# Binding a DUF1801 domain-containing protein

The site on this bacterial DUF1801 domain-containing protein poses a mixed chemical problem: aromatic side chains lie among glycine-containing loops, arginines and lysines. A helical minibinder must cover nonpolar surface while accommodating backbone polar groups and positive charge.

Target sequence: MTRAKGPVTVPVDTNVDDFLATVPDARRRADAQRLRVVLAEVSGEPPVMWGPNIVGFGSHRGPTGDFFLVGFSPRKQNLVLYLAGGYAERHAETLARLGPHRTAKACLYLTRLDAVDEGVLRELVDASVRERRGTDRA

Starting binder: WRRFRELSFEERRRLLIELMELMPELRDYKDEPEKRAAAEAKIREYGMTVEEAEDFIEDFLSQ

Predicted structure:
Amino acid sequence: MTRAKGPVTVPVDTNVDDFLATVPDARRRADAQRLRVVLAEVSGEPPVMWGPNIVGFGSHRGPTGDFFLVGFSPRKQNLVLYLAGGYAERHAETLARLGPHRTAKACLYLTRLDAVDEGVLRELVDASVRERRGTDRA
Amino acid sequence: WRRFRELSFEERRRLLIELMELMPELRDYKDEPEKRAAAEAKIREYGMTVEEAEDFIEDFLSQ
Repeated sequence: MTRAKGPVTVPVDTNVDDFLATVPDARRRADAQRLRVVLAEVSGEPPVMWGPNIVGFGSHRGPTGDFFLVGFSPRKQNLVLYLAGGYAERHAETLARLGPHRTAKACLYLTRLDAVDEGVLRELVDASVRERRGTDRA
Repeated sequence: WRRFRELSFEERRRLLIELMELMPELRDYKDEPEKRAAAEAKIREYGMTVEEAEDFIEDFLSQ
């Protein structure tokens, strides 16, 4: 009990490296390690565990509470990115240059990071970071 | 939606994270109907359809 981490709904002090090492597929594990670097560089924020499987970067103060600016989660079939809401419509031209992906309202799905243009991915992440910070003006 | 307004900020953040954990499971289990149905059932325990959960996450990340 004395060593338990806090609830999954707040930033936790779990080592992100230890979490990423648990990803069983070697390719997805390597892609997840690369995503950690990319999102940290673009956001200028360190990676932090926000849920059991979610790595978030930075902190945004919104009307409903604090949350990360951008994040990702390595999953069984995909790498999942959490970007600013509405990203798919706002950045449709940029997404068309990315390479294989699937958009959804809640997140962006990639199967393999080496199949996408990393520079384009950085553009998308940068746009989301700026959009999230833009609403954090208070 | 009235139930969401009754939640504290911490409870809302917890719900958001839980939904963000569940959404990718639906995609992971698209070819495994029993596992997909279990993930959908967890979302319904919050009183939401899958579409409502997607809207909730999108709206939250738009703030």

Every structure and outcome here is a computational prediction, untested by experiment. Each variant is built on and compared with the template, the best design so far. Mutated residues always belong to the binder.

## Variant 1

Problem: Glu21 touches target Pro52, Asn53, Ile54 and Arg75; Arg27 touches target Arg102 and Tyr109; Leu61 packs against target Phe67. Characterise the predicted binding outcome of Glu21Asp/Arg27His/Leu61Met.

Solution: Essentially unchanged predicted binding, so the template stays. Asp21 retains only Arg75, His27 hydrogen-bonds to Arg102, and Met61 adds packing with target Phe68, Ala84 and Arg132. Gains and losses may cancel.

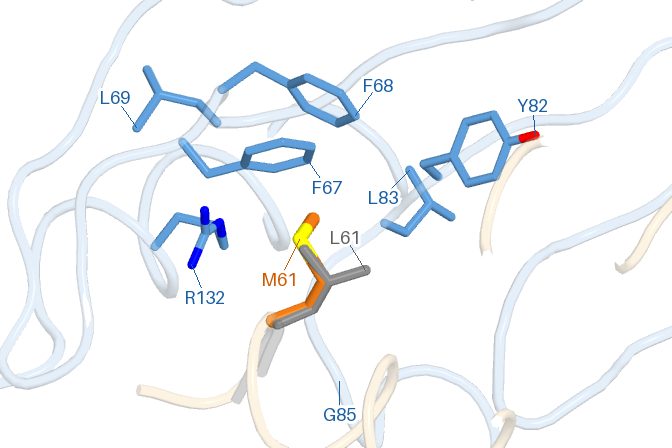
Leu61Met, old side chain gray and new orange, with target Phe67, Phe68 and Arg132 in blue. Dashes in these pictures mark polar contacts in a single prediction; the discussion ignores those that don't recur across predictions.

## Variant 2

Problem: Phe9 rests on target Thr64, Leu61 on target Phe67, and Phe60 on both. How does Phe9Glu/Phe60Tyr/Leu61Met change predicted affinity?

Solution: It probably raises it, and this becomes the template. Glu9 adds target Gly65, Tyr60 hydrogen-bonds to Thr64's backbone, and Met61 again packs more widely. Any of these could contribute.

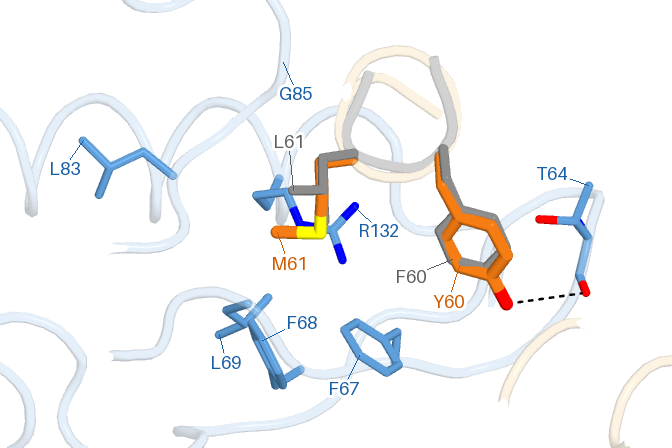
Leu61Met and Phe60Tyr beside target Thr64, Phe67 and Phe68.

## Variant 3

Problem: Met20 packs against target Phe67, Phe68 and Tyr82; Asp28 meets target Lys76 and Gln77; Gln63 meets target His60, Pro63 and Thr135. For modelled binding, is Met20Phe/Asp28Arg/Gln63Tyr an upgrade or a downgrade?

Solution: A large predicted downgrade. Phe20 adds target Ile54 and Cys107, Tyr63 keeps the old contacts, and Arg28 loses Lys76 and the hydrogen bonds to Gln77. Charge reversal beside a basic loop is one plausible cause.

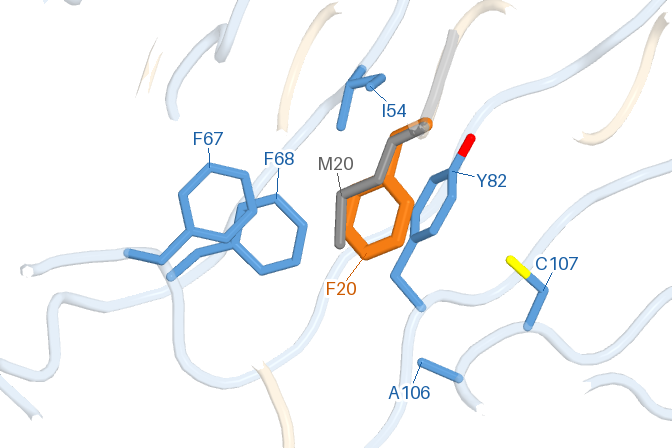
Met20Phe among target Ile54, Phe67, Phe68 and Tyr82.

## Variant 4

Problem: Glu9 touches target Thr64 and Gly65, Arg14 has no stable partner, and Asp28 meets target Lys76 and Gln77. Should Glu9Pro/Arg14Gln/Asp28Glu go into the affinity-maturation round?

Solution: Optional; predicted binding seems unaffected, and the template stays. Pro9 grazes Thr64, Gln14 touches target Pro7, and Glu28 hydrogen-bonds to Lys76's backbone. Keeping the negative charge may make this swap tolerable.

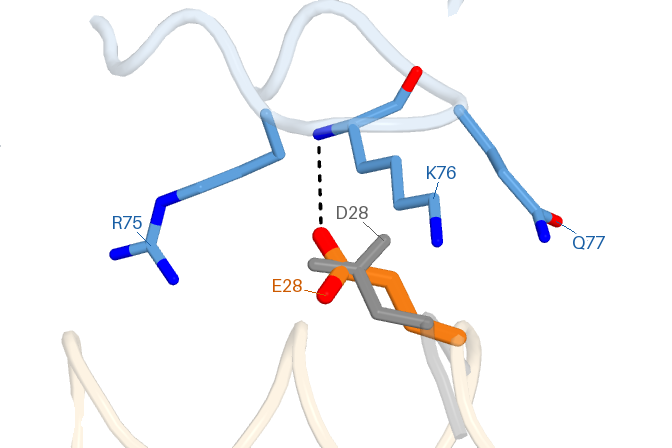
Asp28Glu beside target Arg75, Lys76 and Gln77.

## Variant 5

Problem: Phe4 grazes target Thr64, Pro24 packs against target Arg75 and Val80, and Lys30 has no lasting contact. Would Phe4Arg/Pro24Ala/Lys30Arg hurt how this binder sticks in the model?

Solution: No, it is predicted to help, and becomes the template. Arg4 has no stable partner, Ala24 keeps Arg75, and Arg30 hydrogen-bonds to target Gln77. That bond, or removing a proline from the first helix, may explain the gain.

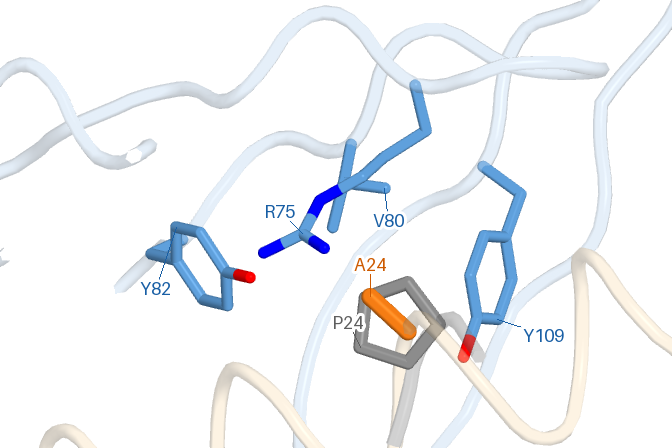
Pro24Ala near target Arg75 and Val80.

## Variant 6

Problem: Met61, in the third helix, packs against target Phe67, Phe68 and Arg132. Characterise the predicted binding outcome of Met61Gln.

Solution: Impaired predicted binding. Gln61 keeps backbone hydrogen bonds to target Gly85 and Arg132 but loses the packing. Although similar in length to methionine, a polar amide presumably suits this aromatic surface poorly.

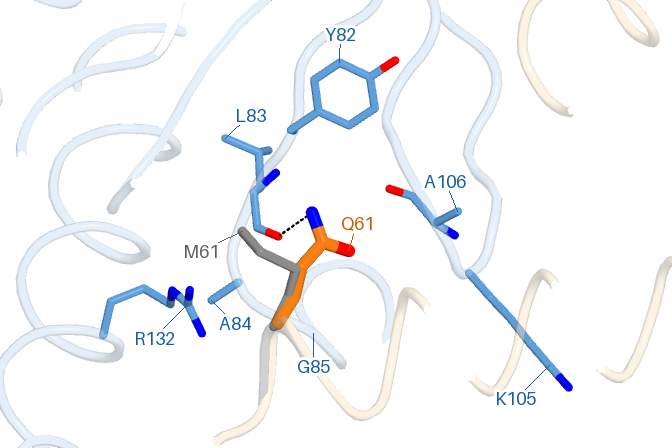
Met61Gln near target Ala84, Gly85 and Arg132.

## Variant 7

Problem: Glu25 grazes target Arg75, Asp28 hydrogen-bonds to target Lys76 and Gln77, and Glu54 touches target Lys105. How does Glu25Asn/Asp28Tyr/Glu54Gln change predicted affinity?

Solution: It probably lowers it sharply. No reliable binding arrangement emerges. Removing three negative charges near basic target residues may be responsible.

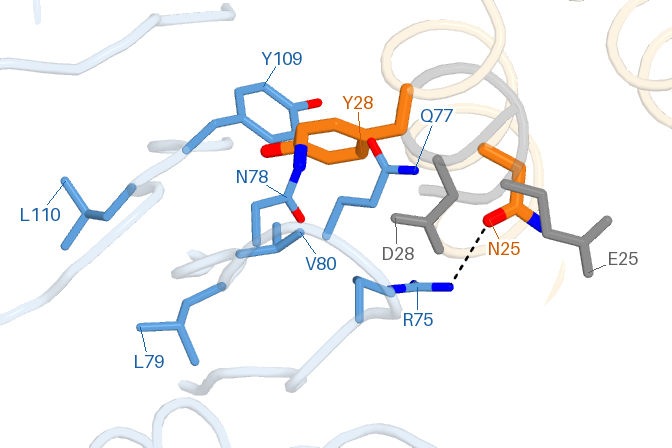
Asp28Tyr and Glu25Asn near target Arg75, Gln77 and Asn78.

## Variant 8

Problem: Arg30 hydrogen-bonds to target Gln77, Glu54 and Glu58 touch target Lys105, and Glu58 also meets target Gly85 and Gly86. For modelled binding, is Arg30His/Glu54Arg/Glu58Met an upgrade or a downgrade?

Solution: A predicted downgrade. His30 and Arg54 find no stable partners, while Met58 packs against target Lys105 and Ala106 but loses the hydrogen bond to Gly86. Lost polar contacts and added positive charge may both matter.

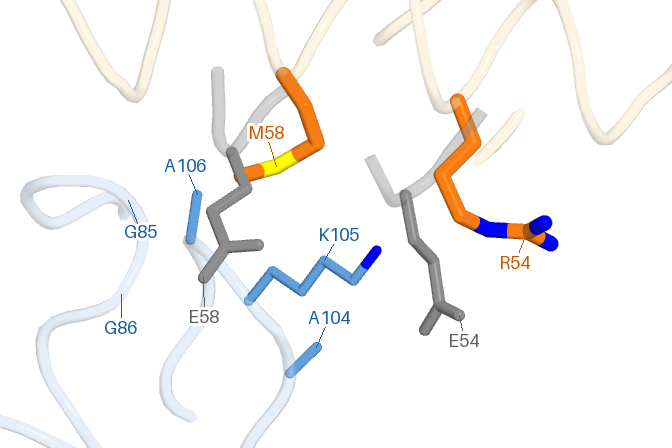
Glu58Met and Glu54Arg around target Gly86, Lys105 and Ala106.

## Variant 9

Problem: Arg13 packs against target Trp50 and Phe67, Leu16 also meets Phe67, and Asp28 hydrogen-bonds to target Lys76 and Gln77. Should Arg13Met/Leu16Lys/Asp28Leu go into the affinity-maturation round?

Solution: No; it is predicted to undermine binding severely. The model cannot place the binder with confidence. Putting charge against an aromatic ring while making a polar contact greasy could mismatch both regions.

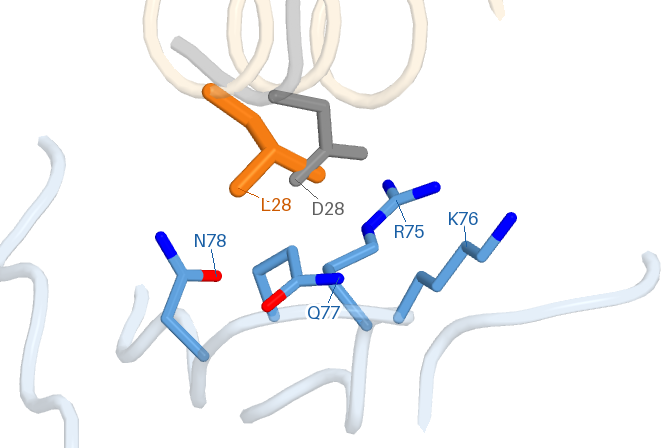
Asp28Leu beside target Arg75, Lys76 and Gln77.

## Variant 10

Problem: Glu25 only brushes target Arg75. Would Glu25Arg hurt how this binder sticks in the model?

Solution: No, likely no real effect on predicted binding; the template stays. Arg25 sits near the like-charged Arg75, and binder Glu21 loses some contacts with target Pro52 and Asn53. Position 25 may be too peripheral to matter much.

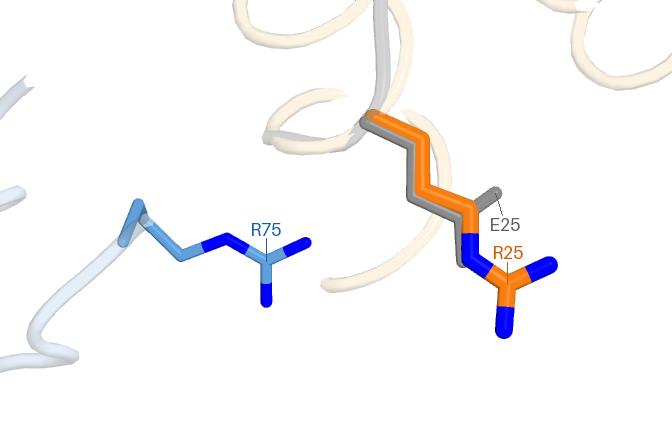
Glu25Arg beside target Arg75.

## Variant 11

Problem: Glu21 forms a salt bridge with target Arg75, Glu58 hydrogen-bonds to target Gly86, and Met61 covers target Phe67 and Phe68. Characterise the predicted binding outcome of Glu21Arg/Glu58Asp/Met61Gly.

Solution: Severely impaired predicted binding, with no trustworthy arrangement of the complex. Reversing a salt-bridge charge and deleting a hydrophobic side chain are both plausible causes.

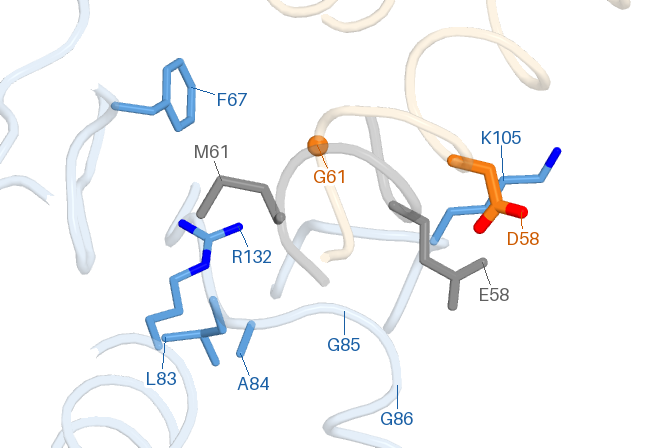
Met61Gly and Glu58Asp near target Phe67, Gly85 and Lys105.

## Variant 12

Problem: Arg13 packs against target Trp50 and Phe67, Met23 grazes target Tyr109, and Arg27 touches target Arg102 and Tyr109. How does Arg13Ala/Met23Gln/Arg27Ser change predicted affinity?

Solution: It probably lowers it greatly. Ala13 trades the aromatics for target Thr9, Gln23 makes only glancing contacts, and Ser27 hydrogen-bonds to target Asn78 and Arg102. The new bonds apparently cannot replace the packing of two long side chains.

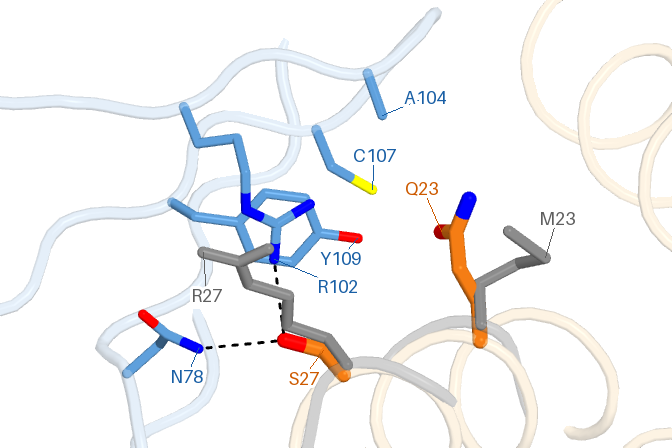
Arg27Ser and Met23Gln near target Asn78, Arg102 and Tyr109.

## Variant 13

Problem: Arg13 covers target Trp50 and Phe67; Glu58 meets target Gly85, Gly86 and Lys105; Gln63 touches target Pro63. For modelled binding, is Arg13Ile/Glu58Tyr/Gln63Val an upgrade or a downgrade?

Solution: A large predicted downgrade, with no dependable placement of the binder. Every replacement of Arg13 so far accompanies a steep drop, suggesting that it matters, though none isolates it.

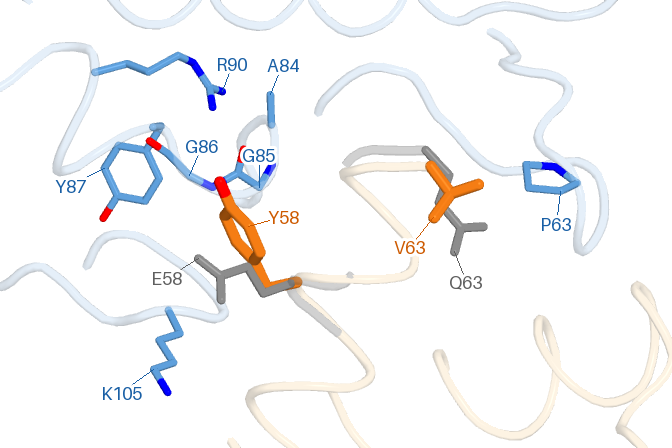
Gln63Val and Glu58Tyr, overlaid on the template's pose, near target Pro63, Gly86 and Lys105.

## Variant 14

Problem: Met20, in the first helix, packs against target Ile54, Phe67, Phe68 and Tyr82. Should Met20Pro go into the affinity-maturation round?

Solution: No; predicted binding suffers badly, and the binder's position becomes uncertain. Proline probably both distorts the helix and fails to reach into this hydrophobic cluster.

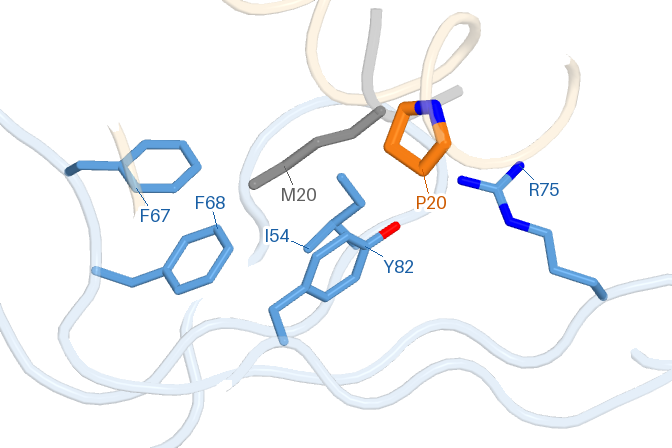
Met20Pro with target Ile54, Phe67, Phe68 and Tyr82.

## Variant 15

Problem: Met20 still occupies that cluster. Would Met20Gln hurt how this binder sticks in the model?

Solution: Yes, it is predicted to hurt greatly. The binder shifts, leaving Gln20 grazing target Gly6, Pro7 and Val8. Glutamine suits helices, so the likely problem is burying its polar amide.

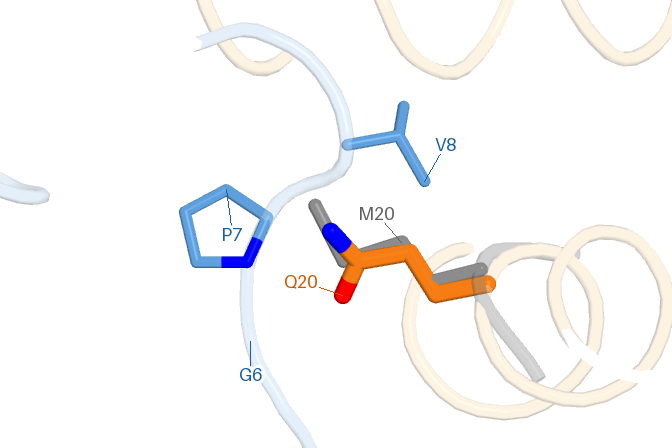
Met20Gln near target Gly6, Pro7 and Val8, with the template overlaid on the variant's pose.

## Variant 16

Problem: Tyr60 packs against target Thr64 and Phe67. Characterise the predicted binding outcome of Tyr60Leu.

Solution: Improved predicted binding, giving a new template. Leu60 packs against target Pro63, while binder Arg12 and Arg13 gain hydrogen bonds to the backbones of target Pro63 and Thr64, respectively. The smaller side chain may let this loop settle against the first helix, outweighing binder Met61's lost contact with target Phe68.

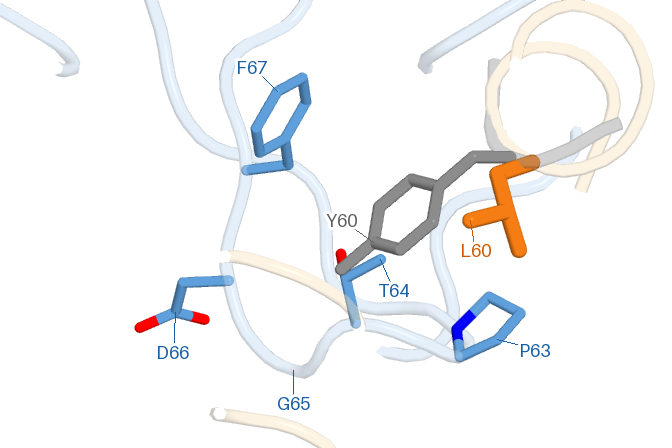
Tyr60Leu beside target Pro63, Thr64 and Phe67.

## What this target wants

The best design is variant 16, predicted to bind far better than the start. It carries Phe4Arg/Phe9Glu/Pro24Ala/Lys30Arg/Phe60Leu/Leu61Met.

Final binder: WRRRRELSEEERRRLLIELMELMAELRDYRDEPEKRAAAEAKIREYGMTVEEAEDFIEDLMSQ

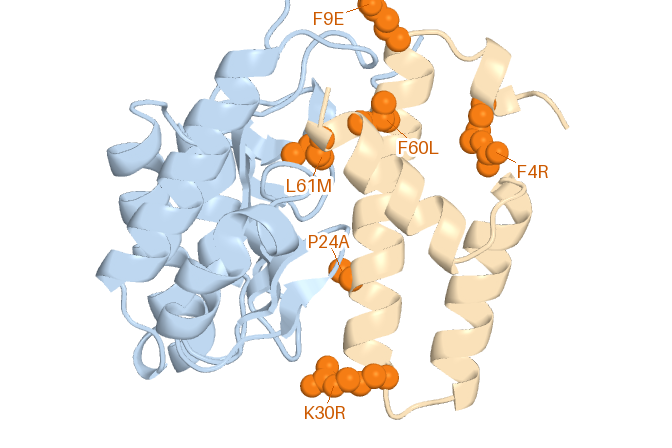
The final complex, target pale blue and binder pale orange, with side chains that differ from the start as orange spheres.

The predictions favor a hydrophobic centre, with binder Leu16, Ile17, Met20 and Met61 around target Phe67. At positions 20 and 61, they favor flexible nonpolar side chains over glutamine. At 60, leucine beats tyrosine.

Around that centre, the models favor acidic binder residues at 21 and 28 facing target Arg75, and at 54, 55 and 58 near target Lys105. Binder Arg13 and Arg30 supply reach and hydrogen bonds to target loops. Support for these polar choices comes from contacts and combined mutations, so it is less certain. Position 25 tolerates either charge.

The predictions argue against proline at 20, polar amides in the hydrophobic centre and, more tentatively, replacing Arg13 or stripping away the acidic rim.